# Designing a minibinder against High mobility group protein 20A from Nosema

Target sequence: MSSATNVRTTKKRATVKRPKDKNAPKPPLTPYLRFGAQQRAADPTISALPVGKQGKVLAEMWAKLAEEAKEEIKKEYNKDRQLYEKELEEYKKTDEYKTFQDTLKSLSNVKEKKSKKQSAYNEYYKEQYGIIAKENKGFEMKDVTAIIVKNWKEIDDETKKIYIDRANKINEANKENKKAESDD

Starting binder sequence: SAEERIDELLDNYDDLFDEFYDEANDLVDDYYDDPDMSIEDFRIDLMVNLHEYGDLGEMFIEEVMAILEAN

A model of the two together, with the target as the first chain:
Amino acid sequence: MSSATNVRTTKKRATVKRPKDKNAPKPPLTPYLRFGAQQRAADPTISALPVGKQGKVLAEMWAKLAEEAKEEIKKEYNKDRQLYEKELEEYKKTDEYKTFQDTLKSLSNVKEKKSKKQSAYNEYYKEQYGIIAKENKGFEMKDVTAIIVKNWKEIDDETKKIYIDRANKINEANKENKKAESDD
Amino acid sequence: SAEERIDELLDNYDDLFDEFYDEANDLVDDYYDDPDMSIEDFRIDLMVNLHEYGDLGEMFIEEVMAILEAN
């Protein structure tokens, strides 16, 4: 039952996370996220929703927004983007930027490569996607994925071991190919 | 670079959607830490782990893939 670690994202807090550059200029919000921030500020009940429901509400509101209003938000974004890019270029010339880049390189040197760990879930997903999509013509990718996620949670340990073994074999083969640096 | 553009996108989500950011950032870190992960594998990981966020997840995934496929 090592499935939790093989699902790839459930318990990976032990890995070294990429640090954020606190000295860098802040990138402007994209047009959609800018709209979303405006709606959340105007209606605090949106922020009280679970994040998935916030996304649904905001996406529905964005879809109904007139194209002229979307274009105005895009114009504001583009203006802010141009200013941000100028600030970023100046920041990249600073010692603070170079120091942060050195920190990132140091973290890369101590990180264990994760390329050796294909997850059993990814093998299951790849096999199942084509089957389920064929059985459910017209389903969007997210609908097919939801089915696969549900089925994986219900799969017994012995069947799950099959996919664990497949992932291990792929990881073993990748060790040999990585040493040779060959693609296929 | 594509990684810089994806980090910019992640910063946007950090200020607005903390829970989503935590999951999305971990997935991006895994991609850049794993030299054997293809772009298609990355797309699958994003879909598997972010589909529960609905349209928020879909928009993030589309933006990330557009950045990566610009090459």

All structures and outcomes described here were computed, and none has been checked by experiment.

## M59H

The M59H mutant outperformed the starting design in silico. Met59, in the binder's fourth helix, had packed against Tyr32 of the target, and histidine kept the same partner. A flat imidazole ring may suit the tyrosine better than a flexible methionine chain, although no new contact accounted for the gain. This mutant became the working design.

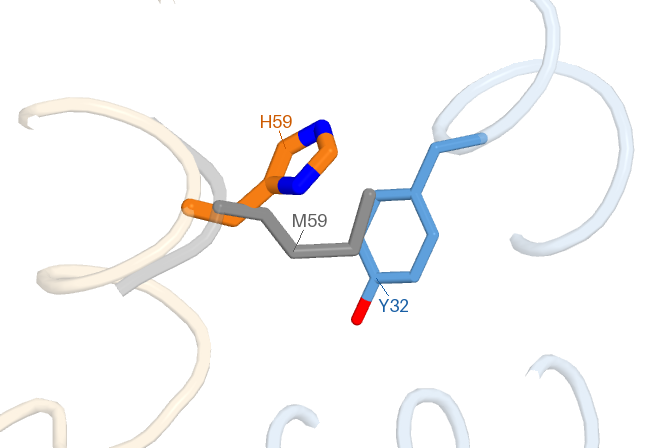
M59H beside target Tyr32, with the old side chain in gray, the new one in orange and target residues in blue, as in all the close-ups. These views use one predicted model apiece and draw its polar contacts as dashes; some don't hold up in repeat predictions, and the text doesn't count them.

## E8A+I44Y+H59Q+I61L

Together, the replacements E8A+I44Y+H59Q+I61L were predicted to be severely damaging. In the working design, Glu8 of the first helix had formed a salt bridge with target Arg81, hydrogen-bonded to Tyr84 and packed against Pro27 and Tyr84. Binder residues Ile44, His59 and Ile61 had rested on target Lys126, Tyr32 and Met141, respectively.

The mutant could not be placed reliably on the target. Alanine has no way to supply the polar bonds of glutamate, but this mutant alone could not show which replacement was responsible. It was set aside.

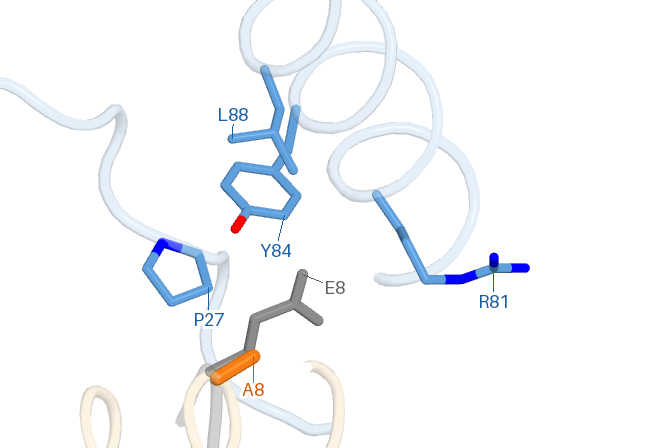
E8A, shown with target Pro27, Arg81, Tyr84 and Leu88.

## E3M+E4S+Y13N+H51E

The E3M+E4S+Y13N+H51E mutant underperformed the working design by a wide margin in silico. In the binder's first helix, Glu3 and Glu4 had formed salt bridges with target Arg18 and Lys92, while Tyr13 had covered target Leu33. His51, in the third helix, had lain against target Thr145 and Val149.

The replacements removed acidic partners for basic residues, shrank an aromatic side chain and put a charge beside an uncharged patch. Any of these could have contributed, and no dependable binding arrangement emerged. None was kept.

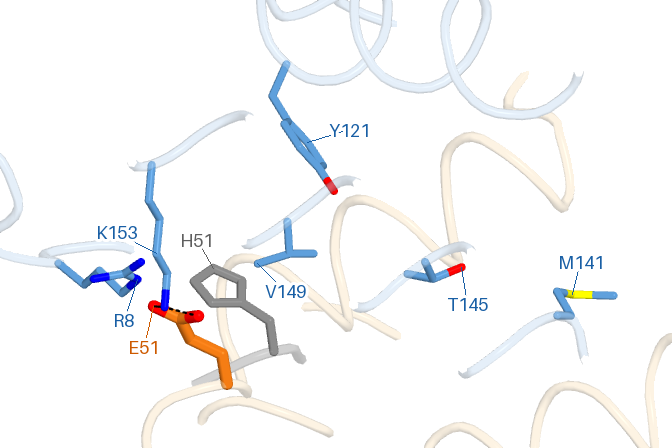
H51E, with nearby target residues including Tyr121, Met141, Thr145 and Val149.

## F17M+D41Q+D55M+E58I

A large loss was also predicted for F17M+D41Q+D55M+E58I. Phe17, in the loop after the binder's first helix, had packed on target Arg40 and Gln54, and Asp41 of the third helix had paired with target Lys126. In the fourth helix, Asp55 had formed a salt bridge with target Lys142 and touched Lys56 and Ala59, while Glu58 had packed on target Met141 and hydrogen-bonded to its backbone.

Both Asp55 and Glu58 had sat near the like charge of target Glu140, but any relief from removing that repulsion was apparently outweighed. The mutant's position on the target was uncertain, and the working design was retained.

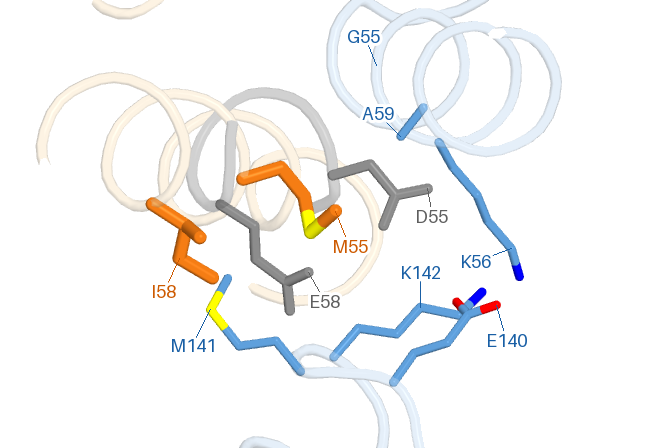
D55M and E58I, with target residues including Lys56, Ala59, Glu140, Met141 and Lys142.

## E8W

On its own, E8W was predicted to be highly damaging. Tryptophan offered a broad surface for packing against target Pro27 and Tyr84, but it could not reproduce the salt bridge from binder Glu8 to target Arg81. With no credible complex to inspect, lost charge and excess bulk both remained possible explanations. Glu8 stayed.

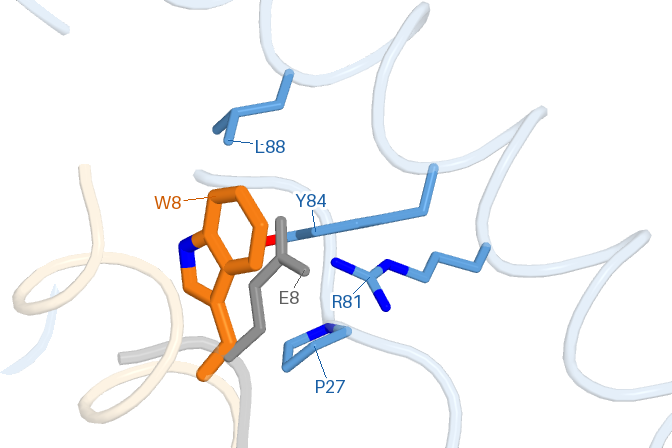
E8W beside target Pro27, Arg81, Tyr84 and Leu88.

## L9M+D33P+V48I+E52K

The combination L9M+D33P+V48I+E52K underperformed in silico. Binder Leu9 and Glu52 had only grazed target Thr30 and Gly52, and their successors made no lasting contact. In the third helix, Ile48 preserved the packing of Val48 on target Tyr121 and Tyr125 and also reached Asn122.

At the end of the second helix, however, Asp33 had formed a salt bridge with target Lys111, whereas proline merely brushed Lys111 and Lys113. The bridge from binder Asp30 to target Arg13 disappeared as well. These losses, perhaps with distortion of the helix by proline, offered a plausible explanation, though the replacements were not tested separately. The mutant was dropped.

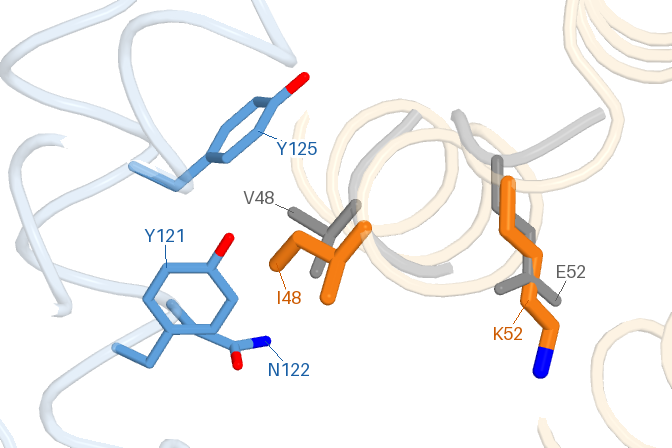
V48I and E52K, shown with target Tyr121, Asn122 and Tyr125.

## E8L

With E8L, the design fell far short of the working design in silico. Leucine is much closer to glutamate in size than tryptophan is, yet it too left the binder without a well-defined position on the target. Bulk alone therefore seemed an unlikely explanation. Both replacements lacked the carboxylate that had engaged target Arg81 and Tyr84, and Glu8 was again retained.

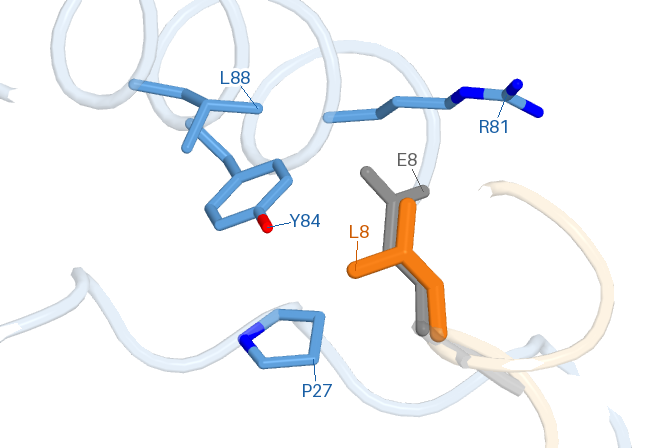
E8L beside target Pro27, Arg81, Tyr84 and Leu88.

## N12S

The N12S replacement was predicted to be severely damaging. Asn12, in the binder's first helix, had hydrogen-bonded to the backbone of target Pro27, Pro28 and Thr30 and packed against Leu29 and Leu33. Serine kept only the contact with Leu29.

An asparagine amide can donate and accept hydrogen bonds at once, which suits the exposed backbone of a loop. Serine is also polar, but was probably too short to reach the same groups. Asn12 remained in place.

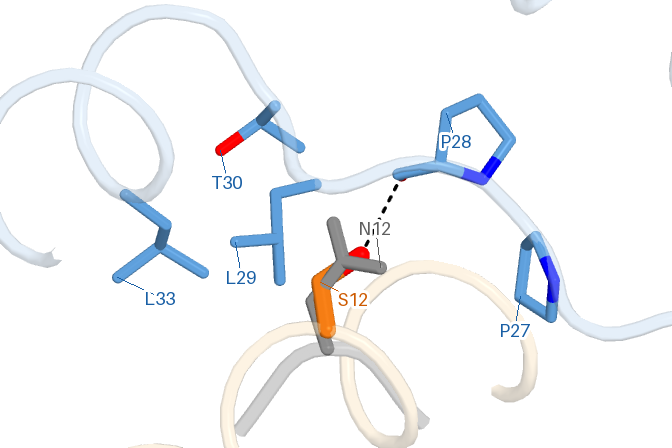
N12S, shown with target Pro27, Pro28, Leu29, Thr30 and Leu33.

## D18P

The D18P mutant outperformed the working design in silico. Neither aspartate nor proline made a persistent target contact from this position at the start of the binder's second helix, but elsewhere binder Asp11 gained a salt bridge with target Lys26.

Proline restricts the backbone and is often accommodated in the first turn of a helix, where its missing amide hydrogen costs little. It may thus have helped indirectly, by steadying the neighboring interface residues. This mutant, carrying M59H+D18P, became the working design.

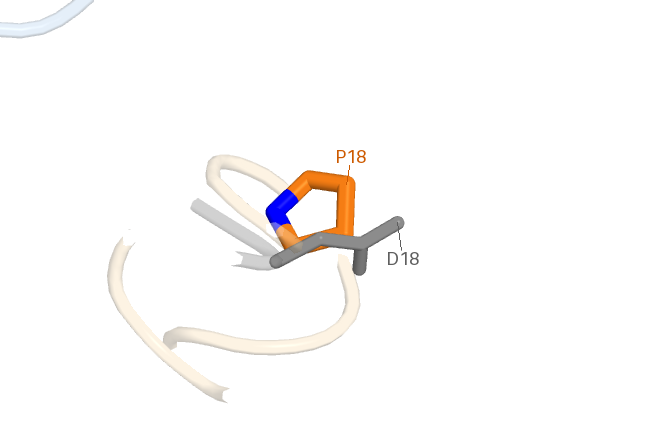
D18P, with no target residue near enough to be drawn.

## I44F

I44F was predicted to be tolerated, with no clear gain or loss. Ile44 of the binder's third helix had packed on target Tyr125 and Lys126. Phenylalanine kept Tyr125 and exchanged Lys126 for Tyr129, while binder Asp45 came to rest against target Lys116. This tyrosine-rich surface seemed to accept branched and aromatic hydrophobic side chains about equally. The working design kept Ile44.

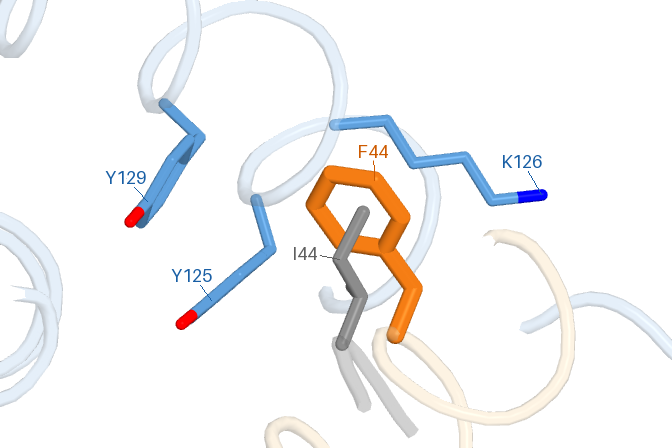
I44F beside target Tyr125, Lys126 and Tyr129.

## V64I

The V64I mutant performed about as well as the working design in silico. Position 64, in the binder's fourth helix, had no regular contact with the target before or after the change. Adding a methylene group there evidently mattered little, and the replacement was not adopted on its own.

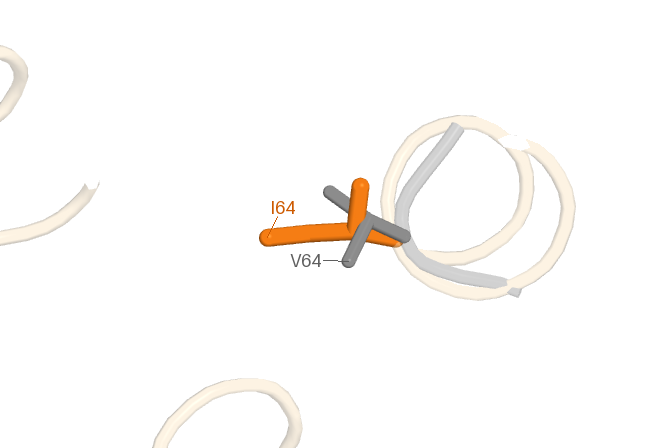
V64I, with no target residue within drawing range.

## N25D

N25D left the predicted performance essentially unchanged. Asn25, in the binder's second helix, had lightly touched target Arg18. Aspartate instead formed a salt bridge with target Lys17, and binder Asp22 gained a backbone hydrogen bond to that lysine.

The negative charge suited this basic loop, but exposed salt bridges compete with water and often add little, which may explain the neutral result. The working design stayed as it was.

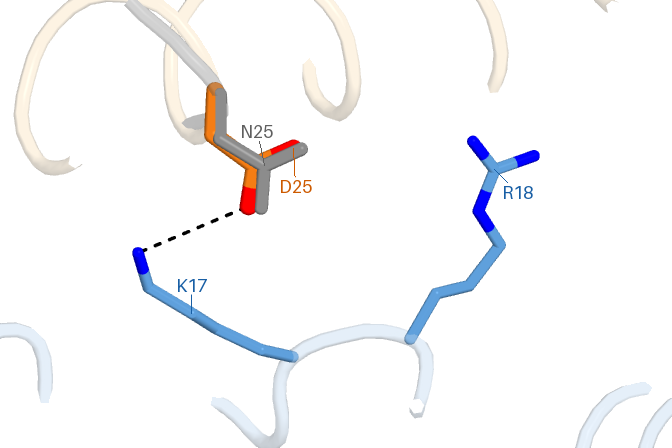
N25D beside target Lys17 and Arg18.

## R5E

The charge reversal R5E was predicted to be tolerated but brought no advantage. Arg5 of the binder's first helix had lain near the like charge of target Arg81. Glutamate removed that pairing without establishing a contact of its own. Farther away, binder Asp34 hydrogen-bonded to the backbone of target Lys116, and binder Asp36 contacted target Ser115 and Asn174. The original repulsion had perhaps been mild, and Arg5 was retained.

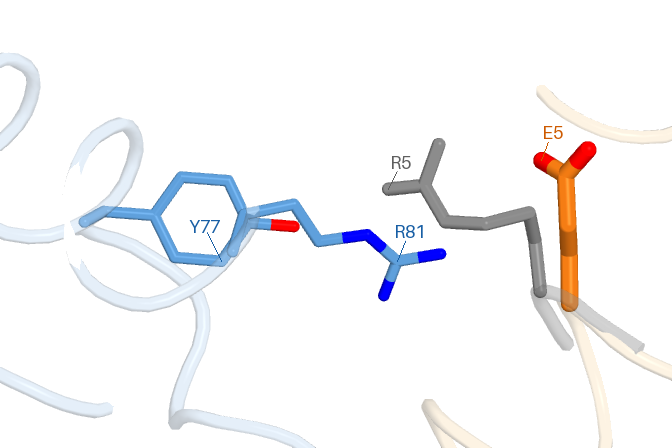
R5E, shown with target Tyr77 and Arg81.

## E8A

Tested alone, E8A greatly underperformed the working design in silico. Alanine still packed on target Pro27 but lost the interactions of Glu8 with Arg81 and Tyr84, and the bridge from binder Asp11 to target Lys26 also vanished. New contacts from binder Tyr21, Asn25 and Asp33 to target Lys20, Arg18 and Lys114, respectively, did not compensate.

Small, medium and large uncharged side chains had now all fared badly at position 8, pointing to the carboxylate as the important feature. E8A could also have been enough to explain the result of E8A+I44Y+H59Q+I61L, leaving its companions unjudged. Glu8 was kept.

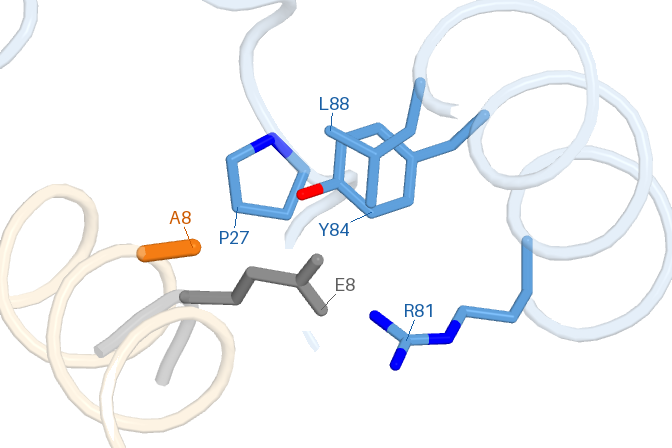
E8A beside target Pro27, Arg81, Tyr84 and Leu88.

## D7F+N25D+M47G+V64I

The combination D7F+N25D+M47G+V64I was predicted to be advantageous. In the binder's first helix, Asp7 had formed a salt bridge with target Arg18, and phenylalanine packed against that residue instead, as aromatic rings often do with arginine. Binder Asp29 lost its own packing and salt bridge to Arg18, while Asp25 again paired with target Lys17.

In the third helix, Met47 had packed on target Met141, whereas glycine only skimmed Met141 and Tyr125. Ile64 remained out of contact. Because N25D and V64I had each been neutral alone, the gain probably involved D7F, M47G or an interplay among the replacements, but no single one could be credited. All four entered the working design.

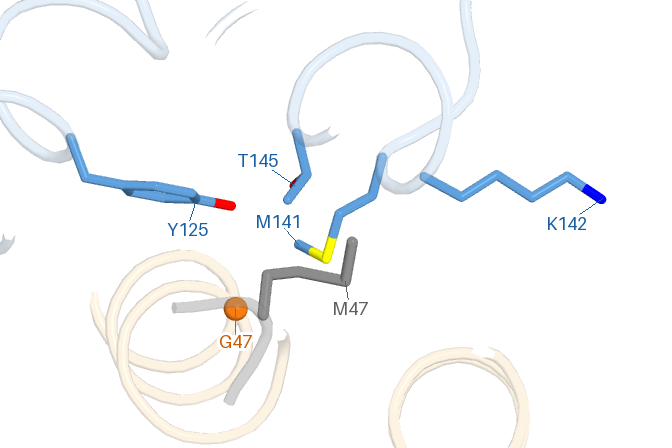
M47G, shown with target Tyr125, Met141, Lys142 and Thr145.

## L56H

A heavy penalty was predicted for L56H. Leu56, in the binder's fourth helix, had made only slight contact with target Val51 and Gly55. Histidine packed on target Tyr32 and Gly55 and hydrogen-bonded to Tyr32.

The surrounding interface shifted as well. Binder Leu16 lost target Ala37, binder Phe17 moved from target Gln54 to Val51, and binder Asp14 gained packing on target Lys20. The polar ring may have disturbed the fit between the helices, although the contacts did not fully explain so large a loss. Leu56 was retained.

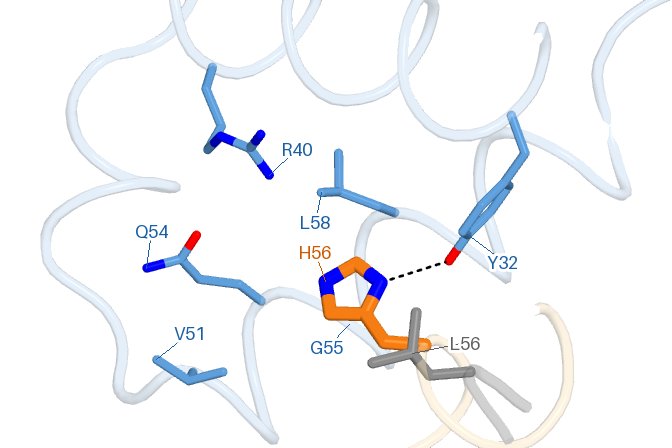
L56H, with target residues including Tyr32, Val51, Gln54 and Gly55.

## D36E

D36E was predicted to be tolerated, performing on a par with the working design. Neither acidic side chain made sustained contact with the target from this binder loop, so the extra length probably had little to act on. Asp36 stayed.

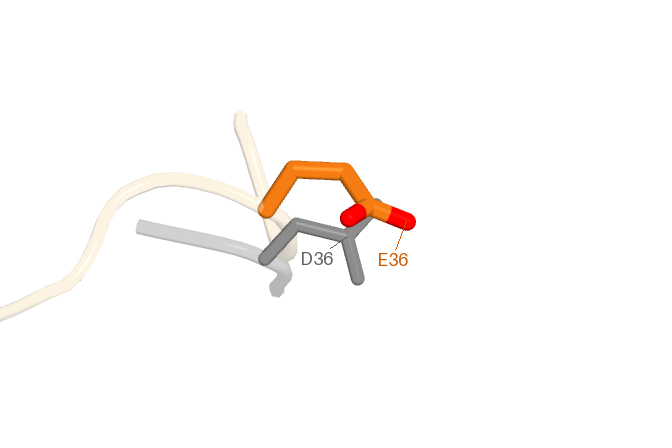
D36E, with no target residue close enough to appear.

## The final design

The best design overall carried D7F+D18P+N25D+M47G+M59H+V64I. It far outperformed the starting design in silico, and its interface was modelled with confidence.

Final binder sequence: SAEERIFELLDNYDDLFPEFYDEADDLVDDYYDDPDMSIEDFRIDLGVNLHEYGDLGEHFIEEIMAILEAN

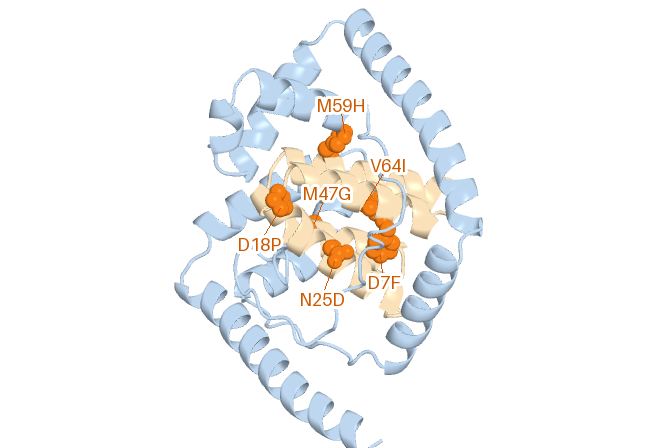
The final complex, with the target in pale blue, the binder in pale orange and side chains that differ from the start as orange spheres.

## What the target wants from a binder

The predictions most clearly favored two residues in the binder's first helix: glutamate at position 8, to engage target Arg81 and Tyr84, and asparagine at position 12, to bond with the backbone of target Pro27, Pro28 and Thr30. Acidic binder residues at positions 3, 4, 11, 14, 15, 22, 25, 26, 30 and 33 complemented the target's lysines and arginines, although an added salt bridge did not guarantee a gain.

The favored design also supplied packing surfaces. Binder Tyr13 and Leu16 met target Leu33, Ile44 and Val48 met Tyr125, His51 met Thr145 and Val149, and Ile61 met Met141. Histidine was preferred to methionine at position 59, against target Tyr32, and proline to aspartate at position 18, outside the interface. Phe7 and Gly47 were supported only as part of a combination, while positions 5, 36, 44 and 64 tolerated the single replacements tried.

The predictions argued against removing the carboxylate at position 8, shortening Asn12 to serine or placing histidine at position 56. Mutants that removed several salt bridges at once also fared poorly, and extra contacts elsewhere did not make up for losing the polar interactions of Glu8.